The target is a DUF3303 domain-containing protein from Desulfobotulus, and the sequence shown may be just one domain of it. The site combines a helix with neighbouring strands and loops, offering both aromatic side chains and backbone groups for hydrogen bonding. The binder is a nanobody.

Target sequence: MQNIEIIRICAFNEASREEAVIKAREVIETCHNGGEGVAIWTSTDQSTDMLILLKRKGDIPIKSYSMEGLQIADYFSRFGWISHSLWQDIAPMEEKTSG

Starting nanobody: QVQLQESGGGVVGPGGSLRLACAFSGRTFNLYTVAWFRQTPGEERDFVAAINARSGVTSYGDFVEGRFTITRDNAKNTVNLQMNFLKPEDTADYYCAANEYRYSDRPLVYWGQGTQVTVSS

Computed backbone of the complex, before any changes:
Amino acid sequence: MQNIEIIRICAFNEASREEAVIKAREVIETCHNGGEGVAIWTSTDQSTDMLILLKRKGDIPIKSYSMEGLQIADYFSRFGWISHSLWQDIAPMEEKTSG
Amino acid sequence: QVQLQESGGGVVGPGGSLRLACAFSGRTFNLYTVAWFRQTPGEERDFVAAINARSGVTSYGDFVEGRFTITRDNAKNTVNLQMNFLKPEDTADYYCAANEYRYSDRPLVYWGQGTQVTVSS
């Protein structure tokens, strides 16, 4: 069963999103073994919007935010409006690999 | 219920100073990031400054150029914007806004009603 945290950033302006993207790449390089389990997405239709997706580790309770997620959300609130939410995959995308 | 009220706007000459305040009503002010925006008629809002909740880290729009300082006082549930060396270009309605990032499915942003700053000789 796969669980993720989503940190949505609605940046204060376009320059703030640009800075946020740069910083997110730097944080990934230093905090998560080269960014494994972390994804950064920028909106294609809202120039101020981006997402940071975190794959949850181990036995973190399903309704609890991770320490890493809380730190990321706090740090990135300097760049924009934040929402931080917890999601569970209840209908996993099938592995369509040979196997 | 969260409510925000700005104060401290007014008329000042070029090079002058004003101190804006944003009074927060509601629970858990310490969990809110607060930001100031400004707007002139017919234009989009410009980002002025922000101060985040836990760490108190500040950020500023490029046009501020070191002239403004945002601070927060969690004991008084206020955020202040000290504006120095004001220019006519700083004339605008100034709005504070607040967002709590925890326990939220989408950004929930609360806005004040605004306070007018006019810089003229």

Numbering is sequential along each chain and follows no antibody scheme. Every structure here, and every gain, loss or tie, is computed rather than measured.

At the start, the binder's CDR1, CDR2, CDR3 and framework all contribute to covering target F12 and W81. CDR2 also meets the target helix at D74, S77 and R78, while CDR3 follows the strand from W81 to H84. Each step mutates the running best, initially this starting design.

## Step 1: Y103E

What Y103E does to predicted binding is essentially nothing. Binder Y103, in CDR3, rests against target Y65 and hydrogen-bonds to it through its backbone. Glutamate keeps no lasting contact, which suggests that these interactions are dispensable here.

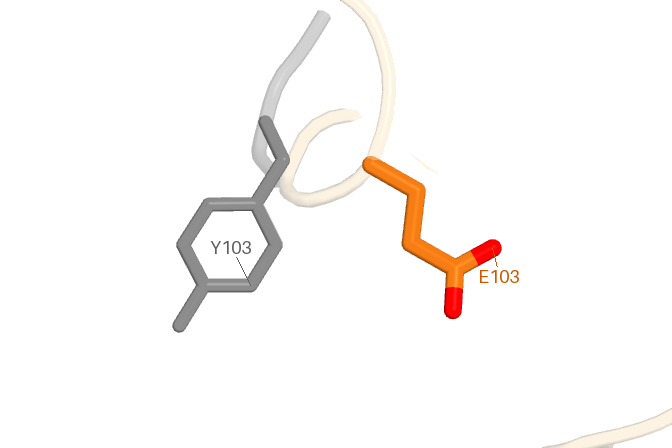
Y103E, with the old binder laid onto the new pose, the old side chain gray and the new one orange; target residues, blue in other close-ups, are too distant to draw. These views use one predicted model apiece and draw its polar contacts as dashes; the text goes by what most predictions agree on, which may be fewer bonds.

## Step 2: A50Y+S55G+S59A+S104A

A50Y+S55G+S59A+S104A against the running best: far weaker, by prediction. Beforehand, binder A50 touches target F12, S55 grazes D74, and S59 and S104 hydrogen-bond to the backbones of R78 and H84. The variant cannot be placed reliably. Tyrosine may crowd F12, but no single mutation can be blamed.

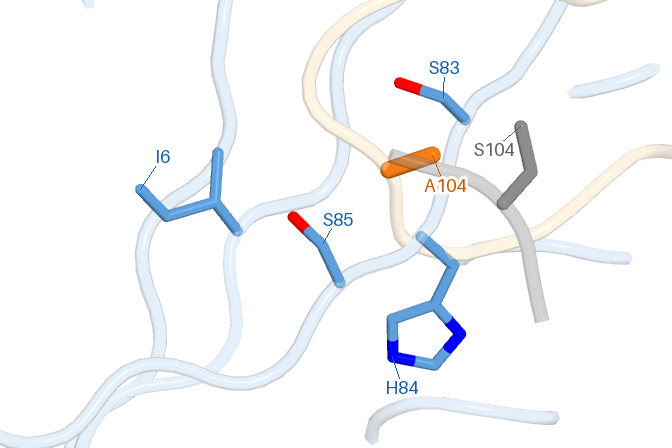
S104A, with the variant laid onto the earlier pose, beside target I6, S83, H84 and S85.

## Step 3: D105L

Versus the running best, D105L is predicted to be an equally good binder. In CDR3, D105 only brushes target S83 and S85, whereas leucine lies against W87 and makes a backbone hydrogen bond to S83. New contacts need not bring a gain, and the mutation is not kept.

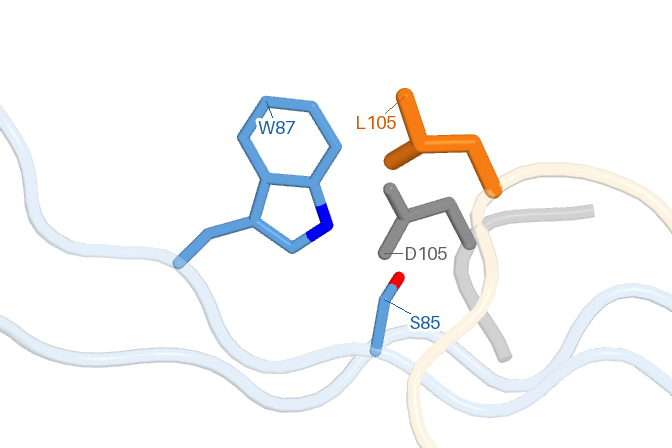
D105L beside target S85 and W87.

## Step 4: A35V+S55G+V57S+V109N

For A35V+S55G+V57S+V109N, the predicted outcome is a large loss of affinity. Binder A35 normally contacts target F12 and W81, V109 contacts W81, V57 meets R78, and S55 hardly reaches D74. No trustworthy pose emerges afterwards. Extra bulk and polarity around W81 are plausible causes, though the four effects cannot be separated.

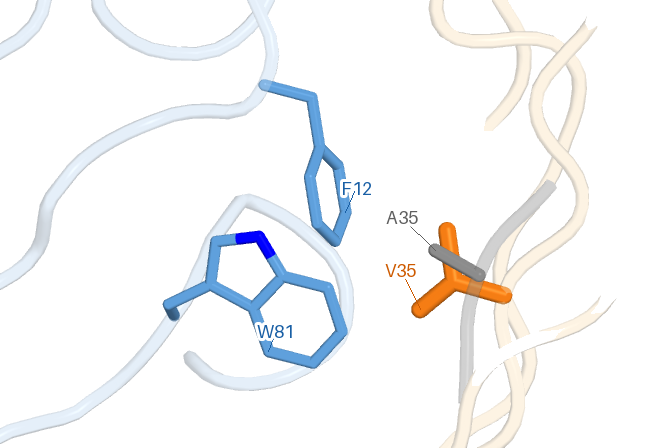
A35V beside target F12 and W81.

## Step 5: N99Y

The binder is altered by N99Y, and its modelled grip is greatly loosened. N99, in CDR3, lies against target W81 and hydrogen-bonds to the backbone of I82. With tyrosine the pose becomes uncertain, perhaps because a large ring cannot reproduce the compact amide's bond.

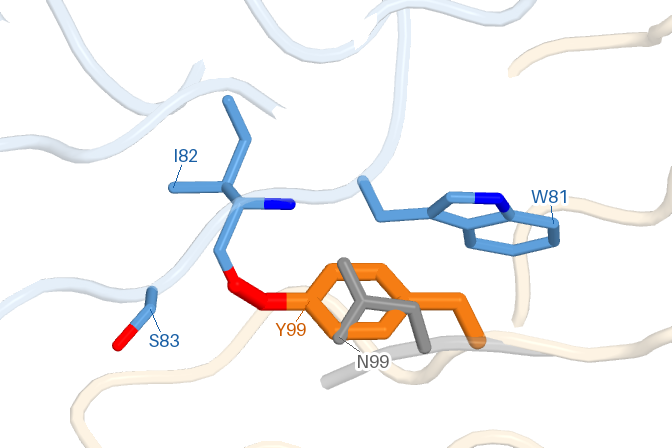
N99Y beside target W81, I82 and S83.

## Step 6: A97D

In predicted binding, the A97D variant is severely impaired. Binder A97, at the base of CDR3, touches target W81, and the variant finds no convincing placement. The cost of shielding a charge from water may be more than this design can absorb. The starting design remains the running best.

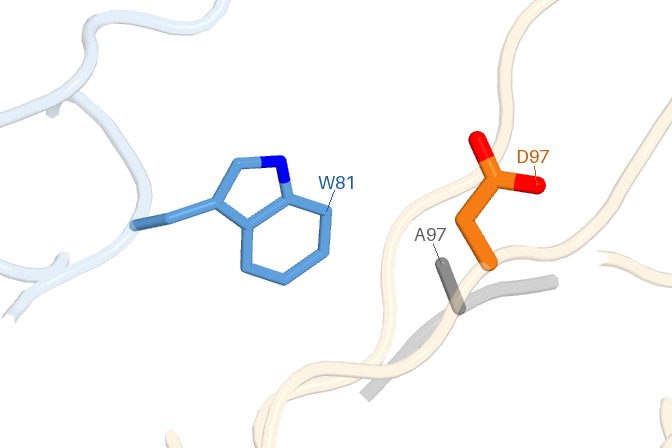
A97D beside target W81.

## Step 7: A53L

What A53L does to predicted binding is improve it. Neither residue at this CDR2 position holds a contact with the target, so the effect appears indirect. Binder Y32 now meets target S77 and I82, and N52 gains a hydrogen bond to D74, while Y101 loses its packing against A73 and I82. Leucine may change how the loops settle. A53L is carried forward.

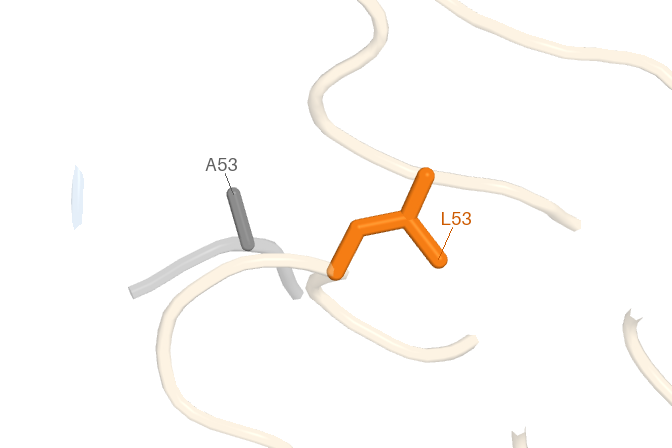
A53L, with no target residue near enough to draw.

## Step 8: A97D

A97D against the new running best: about equivalent, by prediction. Aspartate now touches target W81 as alanine does. Binder Y32 and S55 gain contacts with target D74, while N52 loses a hydrogen bond to it. The mutation is not kept, but comparison with step 6 shows that its cost depends on the rest of the binder. Possibly L53 steadies the pose enough to tolerate it.

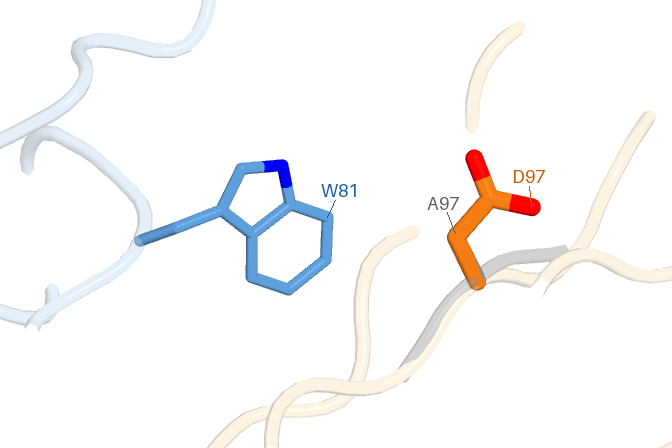
A97D next to target W81.

## Step 9: R54D

Versus the running best, R54D is expected to bind about equally well. Binder R54, in CDR2, forms a salt bridge with target D74, and aspartate gives up that contact. Binder S55 gains a hydrogen bond to D74 and Y101 regains target I82, which may compensate. R54 stays.

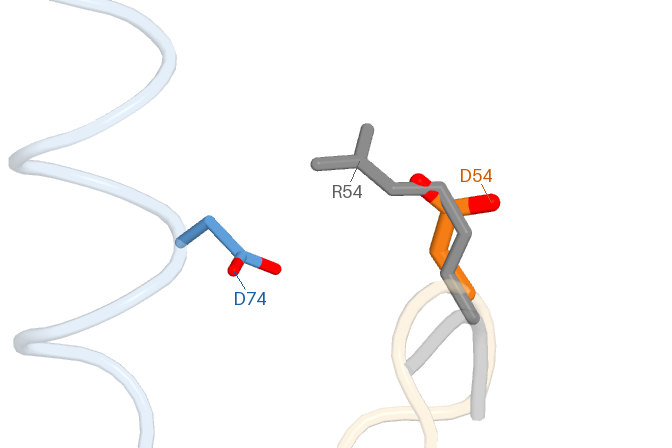
R54D beside target D74.

## Step 10: V109Y

For V109Y, the prediction is a steep loss of affinity. Both side chains at this CDR3 position contact target W81. Despite some new contacts elsewhere, binder Y32 stops packing against target S77 and I82, and N52 loses a hydrogen bond to D74. The larger ring may disturb the fit across the interface.

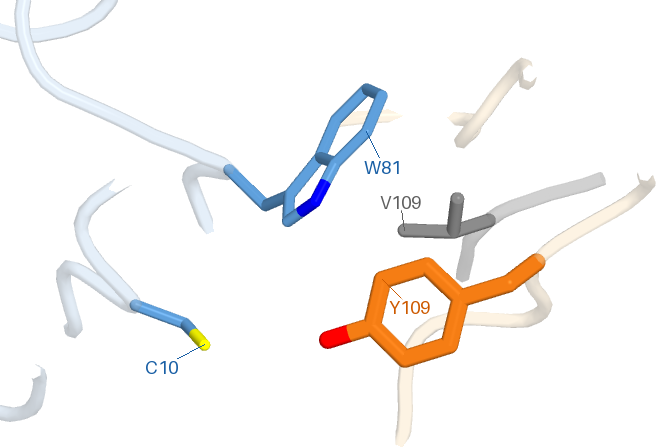
V109Y beside target C10 and W81.

## Step 11: Y32L

With Y32L, the binder's modelled grip is tightened. Y32, in CDR1, hydrogen-bonds to the backbones of target A73 and D74 and lies against S77 and I82. Leucine keeps the packing without the bonds, and binder Y101 regains I82. A smaller hydrophobic side chain may let both residues share that surface. Y32L joins A53L in the running best.

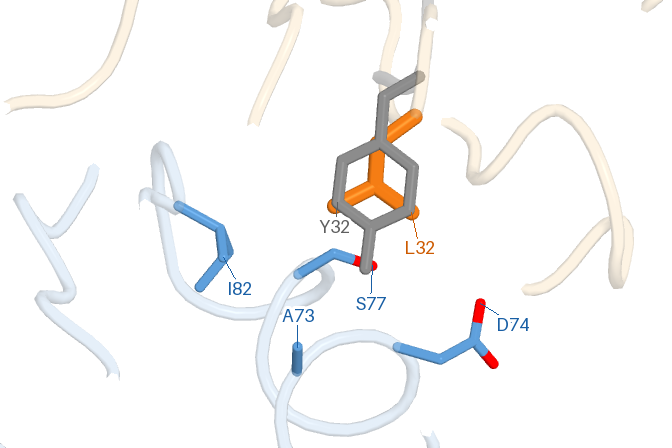
Y32L beside target A73, D74, S77 and I82.

## Step 12: V57A+R102K+Y103E+R106K

Binding by V57A+R102K+Y103E+R106K is predicted to be improved. Binder Y103 by now only skims target Y65 and H84, whereas E103 makes a backbone hydrogen bond to Y65, rests on S85 and bonds to the backbone of L86. A57 and K102 have lighter contact with target R78 and Y65 respectively, and position 106 stays marginal.

E103 is a tempting explanation, but Y103E alone is neutral in step 1, and nothing isolates it here. All four mutations are carried forward.

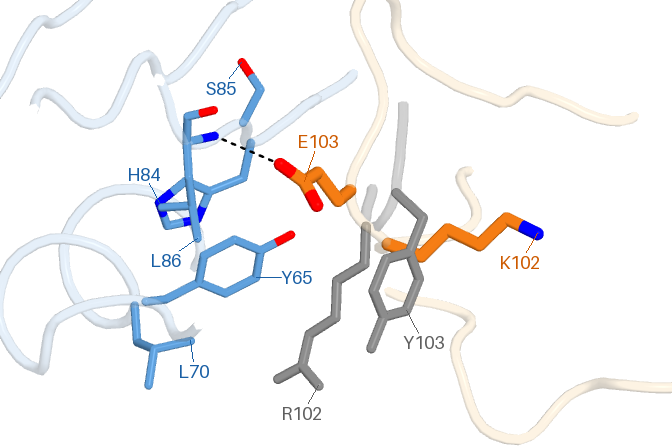
Y103E and R102K beside target Y65, L70, H84, S85 and L86.

## Step 13: S59G

What S59G does to predicted binding is reduce it sharply. Binder S59, in CDR2, sits against target R78 and hydrogen-bonds to its backbone. Glycine loses both interactions, suggesting that this small hydroxyl side chain anchors the binder to the helix. Added backbone flexibility may also contribute.

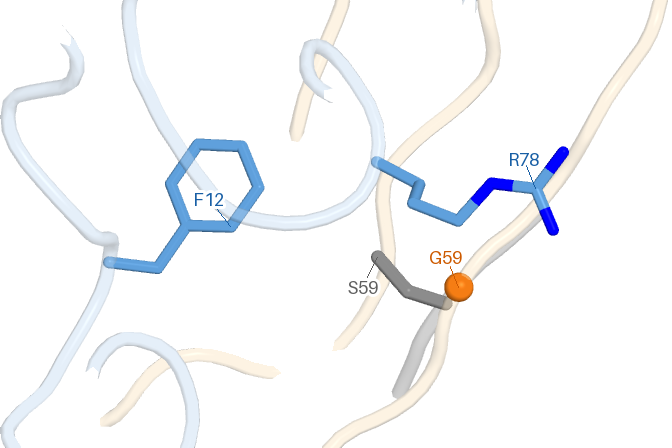
S59G beside target F12 and R78.

## Step 14: A50L

A50L against the running best: weaker, as modelled. Leucine still touches target F12, but binder A35 loses F12 and S59 no longer packs against target R78. Although leucine suits an aromatic partner chemically, its bulk seems to push neighbouring contacts apart.

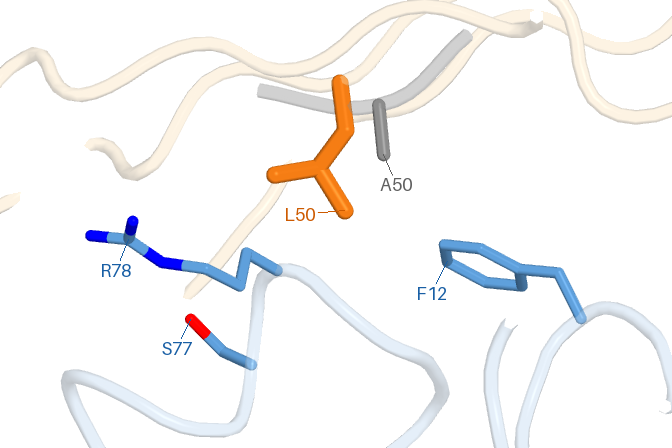
A50L beside target F12, S77 and R78.

## Step 15: L32Y+N99E+Y101W+K106H

Versus the running best, L32Y+N99E+Y101W+K106H is predicted to be much the weaker binder. The pose shifts, and E99 loses the hold of N99 on target W81 and I82. Binder Y101 spans target Y65, L70, A73, I82 and H84, but W101 merely grazes I82. Y32 makes only glancing contact, H106 has no stable partner, and binder N52 loses its bonds to target D74. The damage cannot be assigned to one mutation.

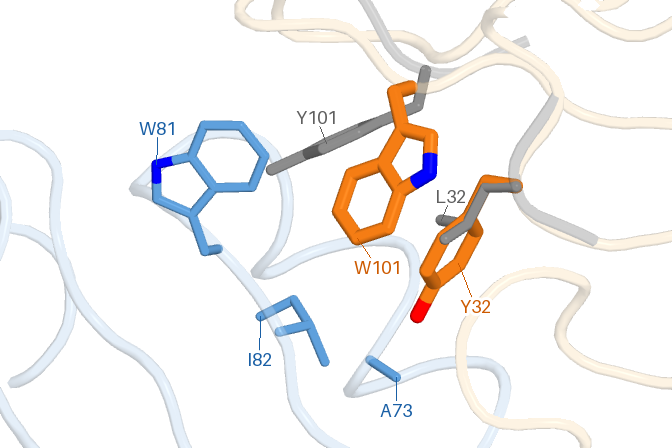
Y101W and L32Y, with the old binder laid onto the new pose, beside target A73, W81 and I82.

## Step 16: N99D

For N99D, the computed outcome is a large drop in affinity. Binder N99 contacts target W81 and the I82 backbone, while the variant has no dependable pose. Aspartate is similar in size but is charged and lacks the amide's hydrogen-bond donor. Taken with N99Y, this suggests that the position needs both compactness and a donor.

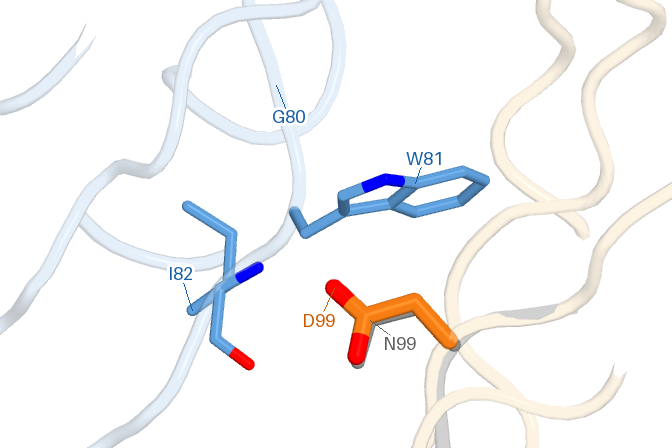
N99D, with the variant laid onto the earlier pose, beside target G80, W81 and I82.

## Step 17: A50D

The binder is altered by A50D, and its predicted grip is loosened drastically. A carboxylate-bearing side chain replaces the methyl group against target F12, and no reliable complex results. Together with A50L, this suggests a space that is both tight and nonpolar.

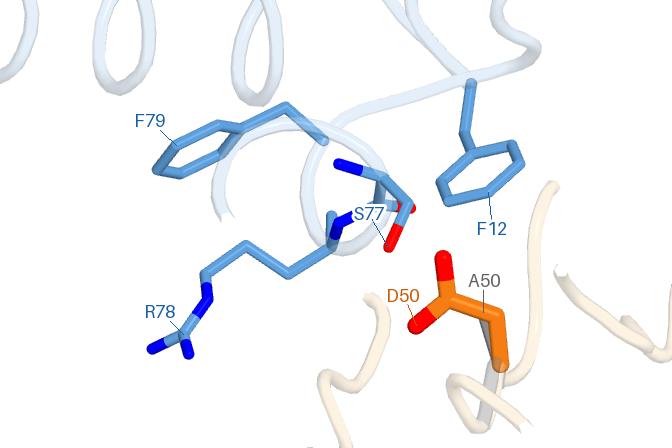
A50D, with the variant laid onto the earlier pose, beside target F12, S77, R78 and F79.

## Step 18: E103S

In predicted binding, the E103S variant is about unchanged. Serine keeps the backbone hydrogen bond to target Y65 but loses the contacts with S85 and L86. The glutamate side chain therefore seems inessential, another reason not to credit it for step 12. The running best retains E103.

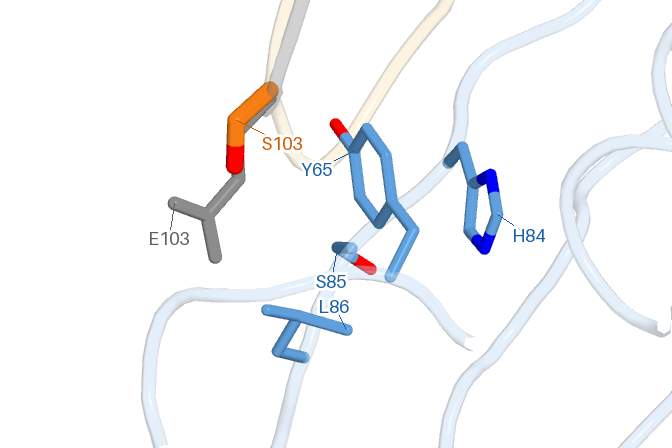
E103S beside target Y65, H84, S85 and L86.

## The final design and the target's preferences

The overall best is the design from step 12, carrying Y32L+A53L+V57A+R102K+Y103E+R106K. It is predicted to bind far better than the start, and its interface is modelled with confidence.

Final nanobody: QVQLQESGGGVVGPGGSLRLACAFSGRTFNLLTVAWFRQTPGEERDFVAAINLRSGATSYGDFVEGRFTITRDNAKNTVNLQMNFLKPEDTADYYCAANEYKESDKPLVYWGQGTQVTVSS

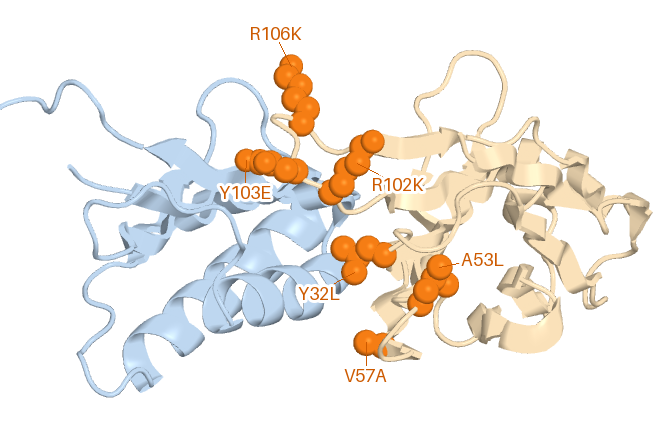
The final complex, with the target pale blue, the binder pale orange and side chains that differ from the start as orange spheres.

The predictions favor a close, largely nonpolar fit around target F12 and W81, supplied by binder A35, F37, F47, A50, A97, P107, V109 and W111, though not all are tested individually. Position 50 does best small and nonpolar, and 109 does better with valine than with tyrosine. Two short polar side chains appear to anchor the binder to the target backbone: the N99 amide at I82 and the S59 hydroxyl at R78. Binder N52 adds hydrogen bonds to the helix.

Leucine is favored at binder position 32, where it shares target I82 with Y101, and at 53, where it seems to act indirectly. Positions 54, 103 and 105 tolerate the substitutions tried. The changes to avoid, by these predictions, are added bulk at 50, 99 or 109, negative charge at 50 or 99, and removal of the side chain at 59. Aspartate at 97 is a risk that depends on the rest of the design.